User: The target is an OmpR/PhoB-type domain-containing protein from Hyphomicrobiales: MTLRDDLIAKLEAENDELRARCRALEEVLGFTFEAPPQFGFTRNETVIFGLLLKQKLVMRTSMMDALYLHKQDEAQIKIVDVWVCKMRRKLRPYGIAIQTQWGQGYFLPPASKAIAQGLLDDARAA

The starting design is a 64-residue minibinder: DEIERLVREMLERRAERRDIFREAQEVDLDDEDGVERIADRADRVFDEYRDLYGRYEAARAAAQ

This is the structural model for those sequences.
């Protein structure tokens, strides 16, 4: 067995596991979600925002799973906090607040969801 | 050979992803410039990995 074959097998096993988890999340979110374009969200920020719109509370591990960060321990999931921090700055002008649920994850309060949904409805009508 | 090259590039991006995660552990979330730099770097690496994965899947399908 060659070193190349070992590396390919390792990658394929990890990708299969990640793909299965991501497929389940994509079915929940819908494949074609687009954030309001004025937010200027990246693909990763768009995925996180879609979760926040559909769920009452989004666990940090759920955000990691949706972004293909599977198999990282909690010490390594701080990149989610970094992305949320960046998203908060982008959302500030629109009065949309991402709230922290200490020790668990993040959520959009109902008022923030209403504002975001209104902007999505306006983008669709344009 | 193309499959082998794509796997190698994907593994390189996974290594860079681990480095980004280590740096993220040290970032001060009140340092807006530091957050921006790490977030931008992470977005690039994740997008490159996804692109490489898509090309890898297509190459595997073509080889069947």
């Amino acid at each position: 067995m060659t070193l190349r074959d070992d590396l390919i097998a390792k990658l394929e096993a990890e990708n299969d596991e990640l793909r299965a988890r991501c497929r389940a999340l994509e079915e929940v979110l819908g494949f074609t979600f687009e954030a309001p374009p004025q937010f200027g969200f990246t693909r990763n920020e768009t995925v996180i925002f879609g979760l926040l719109l559909k769920q009452k509370l989004v666990m940090r591990t759920s955000m990691m799973d949706a972004l293909y960060l599977h198999k990282q321990d909690e010490a390594q999931i701080k990149i989610v906090d970094v992305w949320v921090c960046k998203m908060r700055r982008k959302l500030r002008p629109y009065g949309i607040a991402i709230q922290t649920q200490w020790g668990q994850g993040y959520f959009l309060p109902p008022a923030s969801k209403a504002i975001a949904q209104g902007l999505l409805d306006d983008a669709r009508a344009a | 050979d193309e499959i082998e090259r794509l796997v190698r590039e994907m593994l390189e991006r996974r290594a860079e992803r681990r480095d980004i995660f280590r740096e993220a552990q040290e970032v001060d979330l009140d340092d807006e410039d530091g957050v921006e730099r790490i977030a931008d770097r992470a977005d690039r690496v994740f997008d490159e990995y996804r692109d490489l994965y898509g090309r890898y899947e297509a190459a595997r399908a073509a080889a069947q």

Where do they meet?

Expert: The binder's two helices cover a site that includes the target's nonpolar Leu11, Ile79, Val82 and Trp83 and its charged Glu12, Glu14, Lys86 and Arg89. All structures and shifts in binding here are computed, not measured.

User: Binder Ala39, in helix 2, rests against target Lys86. In which direction does Ala39→Ile push binding?

Expert: Sharply downward, by prediction. No reliable complex emerges, perhaps because a branched side chain needs more room than alanine's methyl group.

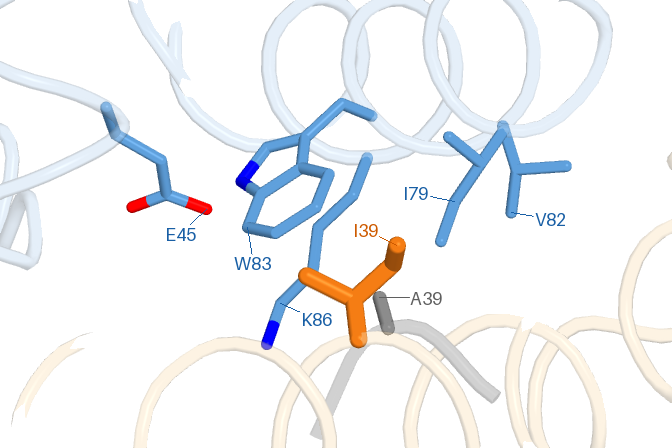
Ala39→Ile, with the old side chain gray, the new one orange, and target residues including Val82, Trp83 and Lys86 blue. Each close-up shows one of several predicted models, with close polar atoms joined by dashes; the discussion ignores those that don't recur across predictions.

User: Binder Phe21, in helix 1, touches target Leu69, Gln76 and Ile79. How would a candidate carrying Phe21→Gln fare?

Expert: Likely on par with the start, so the change is not kept. Glutamine hydrogen-bonds to target Tyr68, Gln72 and the Gln76 backbone, which may offset losing the ring.

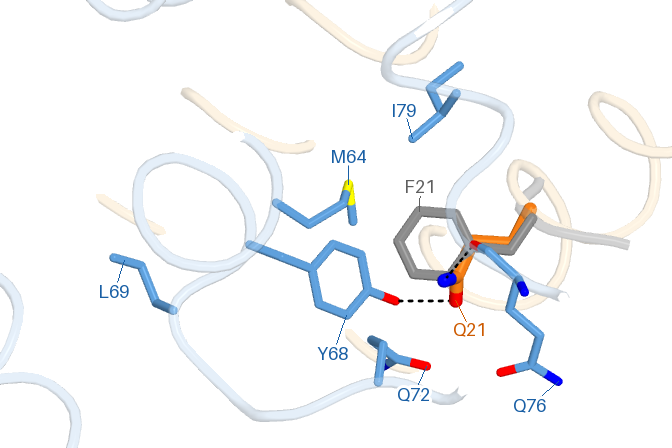
Phe21→Gln beside target Tyr68, Leu69, Gln72, Gln76 and Ile79.

User: Back at the contact with target Lys86, how would binding shift if the binder took on Ala39→Trp?

Expert: It is predicted to weaken greatly. As with isoleucine, the binder finds no convincing placement, suggesting that this spot cannot take bulk.

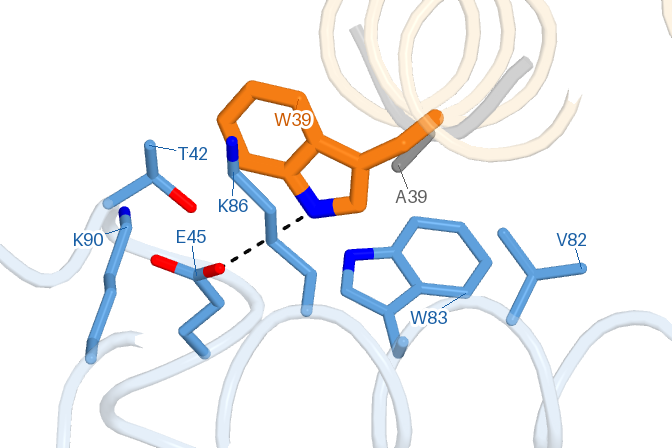
Ala39→Trp near target Val82, Trp83 and Lys86.

User: Binder Ala42, in helix 2, sits against target Ile79 and Trp83. Does Ala42→Val improve binding?

Expert: No, predicted binding declines steeply, and the complex becomes uncertain. Two extra methyl groups may crowd a close fit.

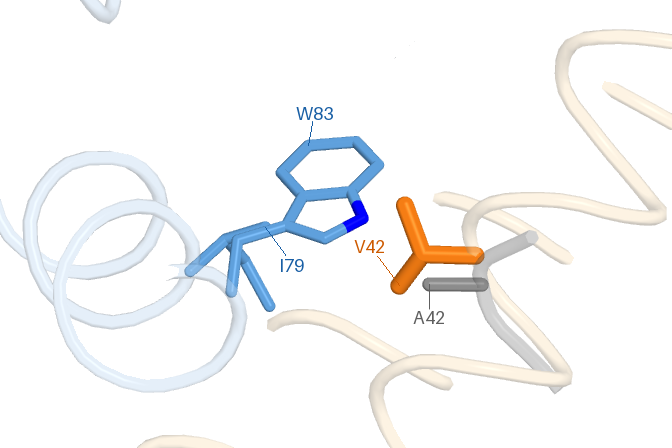
Ala42→Val with target Ile79 and Trp83.

User: Binder Arg50, in helix 2, hydrogen-bonds to target Asn44 and lies against the likewise positive Arg43. After Arg50→Gln, how well does it bind?

Expert: Less well, the predictions say, with no dependable arrangement. Arginine's reach and hydrogen bonding may be worth more than the repulsion costs.

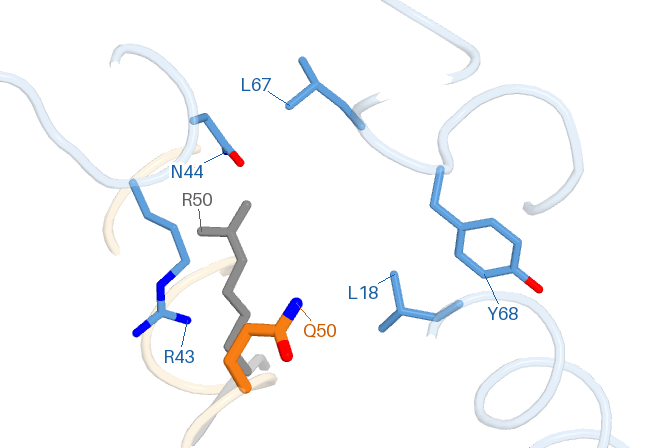
Arg50→Gln near target Arg43 and Asn44.

User: Binder Arg60, late in helix 2, forms a salt bridge with target Glu12. Which way does Arg60→Ile push binding?

Expert: Downward, as modelled. Isoleucine makes no lasting target contact, so the missing charge pair is the likely cause.

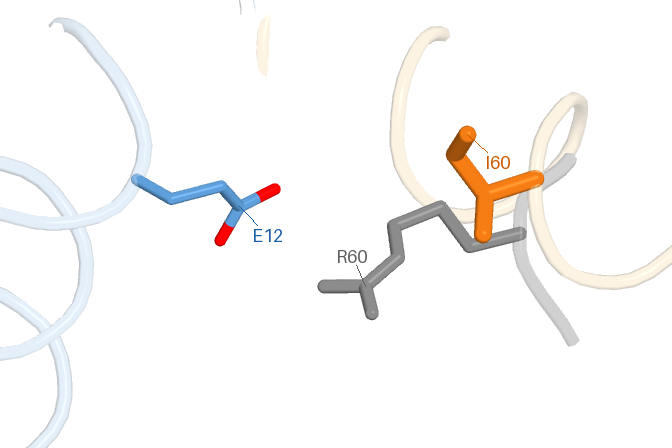
Arg60→Ile with target Glu12.

User: Binder Arg14, in helix 1, pairs with target Glu14. How would Arg14→Val fare?

Expert: Likely worse than the start. Short, neutral valine only grazes Glu14, and a new bridge from binder Glu32 to target Arg89 apparently cannot compensate.

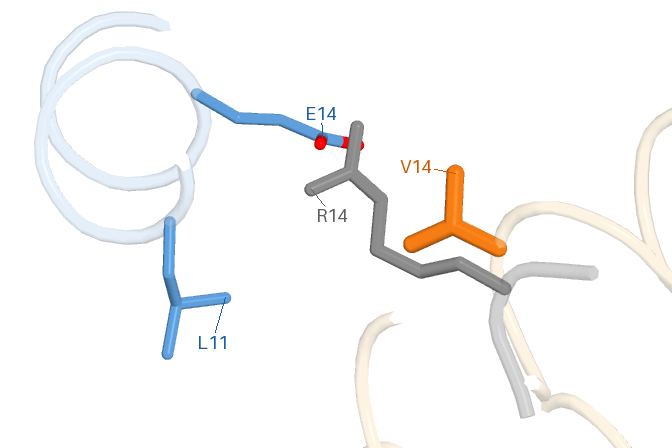
Arg14→Val beside target Leu11 and Glu14.

User: Binder Glu36, in helix 2, makes a salt bridge with target Arg89. How would binding shift with Glu36→Gln?

Expert: It is expected to weaken, and the binder's placement becomes unclear. Glutamine is similar in size but neutral, which suggests the charge matters.

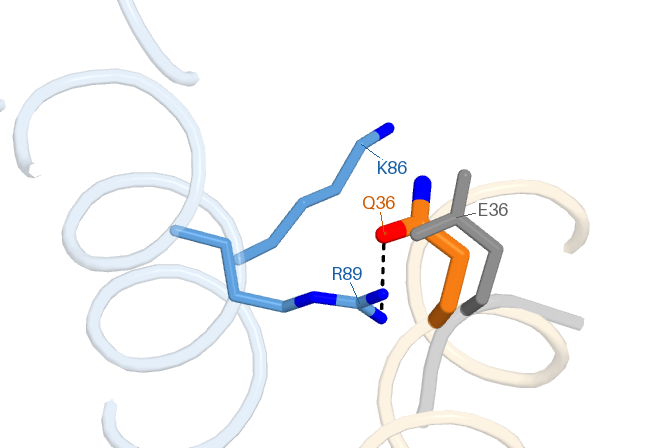
Glu36→Gln near target Lys86 and Arg89.

User: Binder Gln25, in helix 1, leans on target Ala75. Does Gln25→Ser improve binding?

Expert: No, computed binding declines. Serine only brushes target Gln76 and Lys78. Binder Leu29 gains contact with target Asp81, but binder Val35 and Ala42 lose target Cys85 and Ile79, respectively, hinting at looser packing.

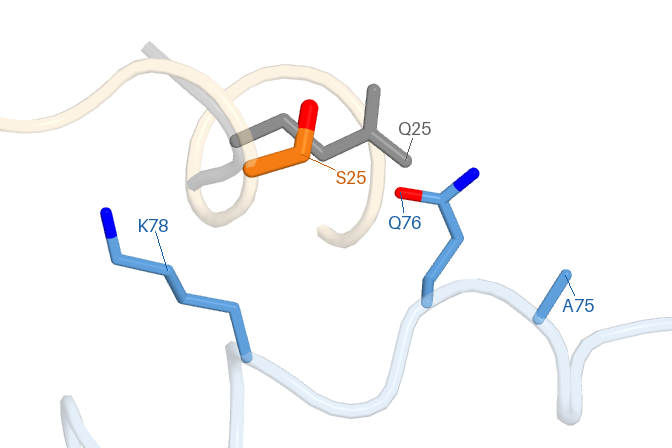
Gln25→Ser beside target Ala75, Gln76 and Lys78.

User: Returning to the bridge with target Arg89, how well does the binder bind after Glu36→Asp?

Expert: Far better, by prediction, making this the best design so far. Aspartate keeps the bridge, binder Glu32 also pairs with Arg89, and the binder's loop residue Leu29 reaches target Asp81. Binder Asp43 loses its bridge to target Lys86, and binder Tyr56 its hydrogen bond to target Glu12. The same charge on a shorter side chain may let the helix settle more favorably.

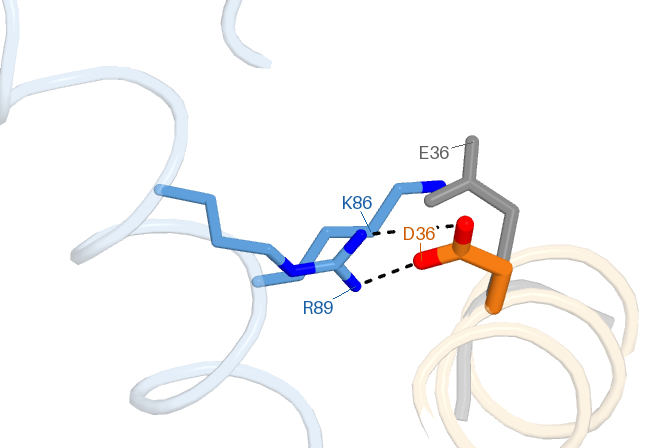
Glu36→Asp near target Lys86 and Arg89.

User: With Asp36 carried forward, binder Arg17 in helix 1 touches target Tyr68 and hydrogen-bonds to Gln72 and the backbone of Leu69 and His70. In which direction does Arg17→Ile push binding?

Expert: Upward, as computed, so this change is kept too. Isoleucine gives up those hydrogen bonds but stays on Tyr68. Binder Arg14 gains packing with target His70 and a bridge to Asp73, which binder Arg18 also touches, while binder Tyr49 and Arg50 leave target Leu69. The benefit may come from these rearranged neighbors.

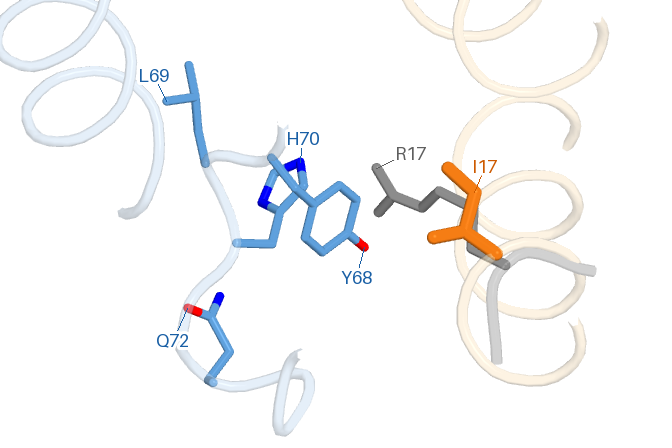
Arg17→Ile with target Tyr68, Leu69, His70 and Gln72.

User: Binder Tyr53, in helix 2, now rests on target Leu18. How would Tyr53→Gly fare against the best design so far?

Expert: Likely on par, and tyrosine stays. Glycine holds no regular contact, while binder Glu57 picks up packing with target Arg19. The ring seems dispensable.

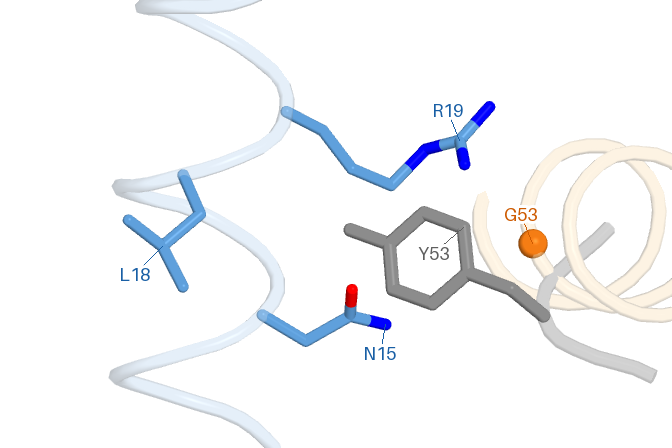
Tyr53→Gly beside target Asn15, Leu18 and Arg19.

User: Binder Asp43, in helix 2, hydrogen-bonds to target Thr42, Asn44 and Trp83, close to the negative Glu45. How would binding shift with Asp43→Tyr?

Expert: It is predicted to weaken severely, leaving no trustworthy complex. A large ring probably cannot fit that compact polar network.

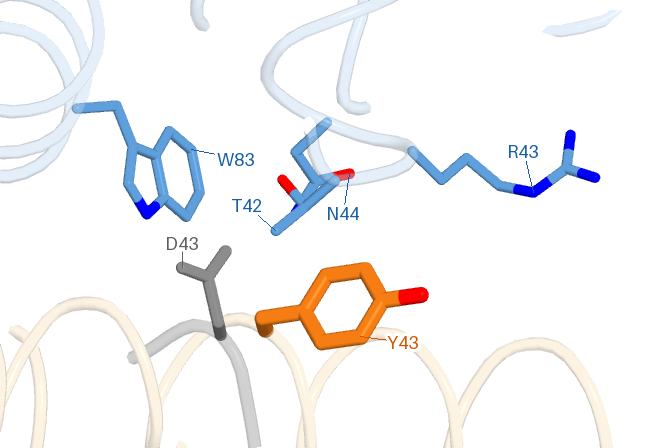
Asp43→Tyr among target Thr42, Arg43, Asn44 and Trp83.

User: At that same network, does the binder change Asp43→Asn improve binding?

Expert: No, modelled binding falls sharply, again without a clear placement. Size alone cannot explain this. The site may need the carboxylate's charge or both its hydrogen-bond-accepting oxygens.

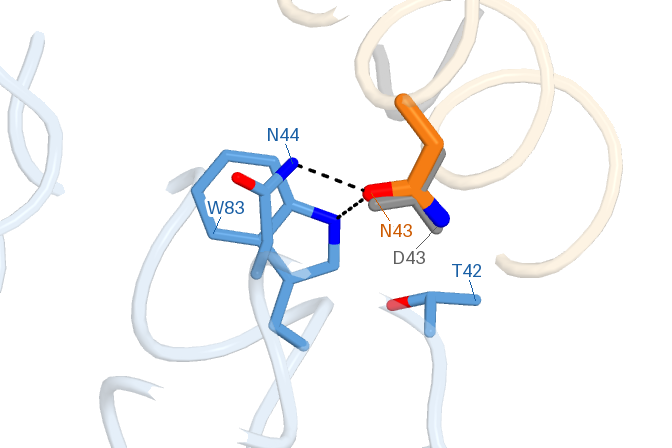
Asp43→Asn among target Thr42, Asn44 and Trp83.

User: Binder Phe21 now nestles among target Met64, Tyr68, Ala75, Gln76 and Ile79. After Phe21→Trp, how well does it bind?

Expert: Far less well, by prediction. Tryptophan reaches target Gln72 but loses Tyr68 and Ala75, and binder Arg14, Ile38 and Tyr49 each lose an interaction. Since glutamine is tolerated in the starting design, excess bulk is the likely problem.

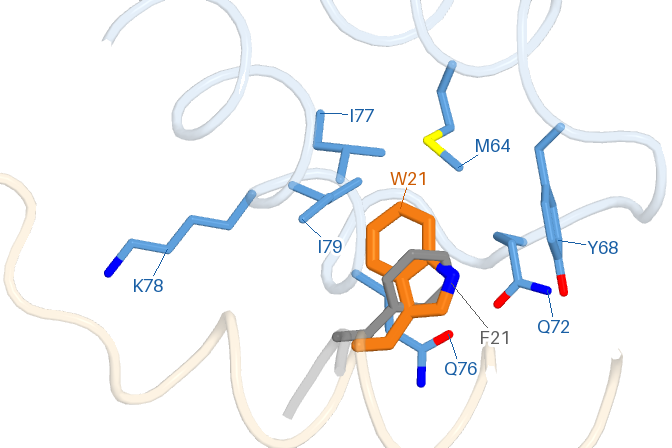
Phe21→Trp with target Met64, Tyr68, Gln72, Gln76 and Ile79.

User: Binder Ala42 still meets target Ile79 and Trp83. With Asp36 and Ile17 in the binder, which way does Ala42→Val push binding?

Expert: Steeply downward again, as modelled. Valine touches both residues, but binder Arg14 and Arg18 lose their bridges to target Asp73. Its bulk may nudge the binder out of position.

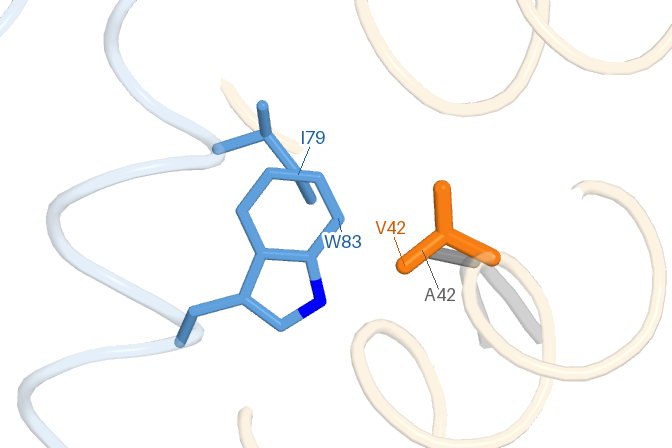
Ala42→Val beside target Ile79 and Trp83.

User: Which design comes out best overall?

Expert: The one carrying Glu36→Asp and Arg17→Ile, predicted to bind far better than the start, with a confidently modelled interface: DEIERLVREMLERRAEIRDIFREAQEVDLDDEDGVDRIADRADRVFDEYRDLYGRYEAARAAAQ

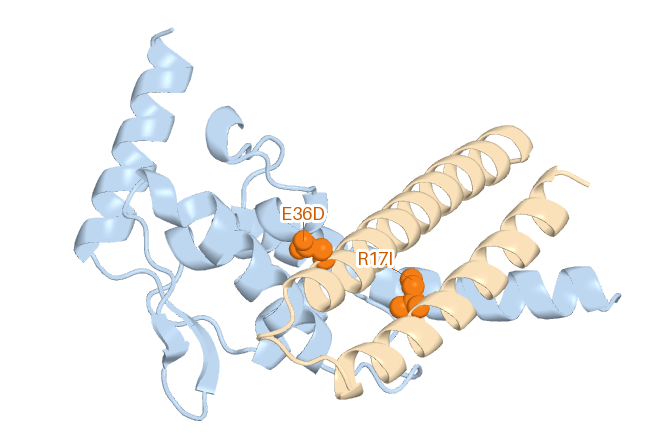
The final complex, with the target pale blue, the binder pale orange, and the changed side chains Ile17 and Asp36 as orange spheres.

User: What does this target want from a binder?

Expert: The predictions favor a closely fitting helix 2, with small alanines at binder positions 39 and 42 against target Lys86, Ile79 and Trp83, and aspartate at 43 bonding to target Thr42, Asn44 and Trp83. Around that core, they favor aspartate over glutamate at binder 36, facing target Arg89, and arginines at 14, 50 and 60, facing target Glu14 and Asp73, Asn44, and Glu12, respectively. In helix 1, isoleucine at 17 and phenylalanine at 21 suit the surface around target Tyr68, and glutamine is preferred to serine at 25. Binder Tyr53 appears to matter little.

They disfavor added bulk at binder positions 21, 39, 42 and 43, and removal of the charged side chains at 14, 36, 43, 50 and 60, even where a like charge sits nearby.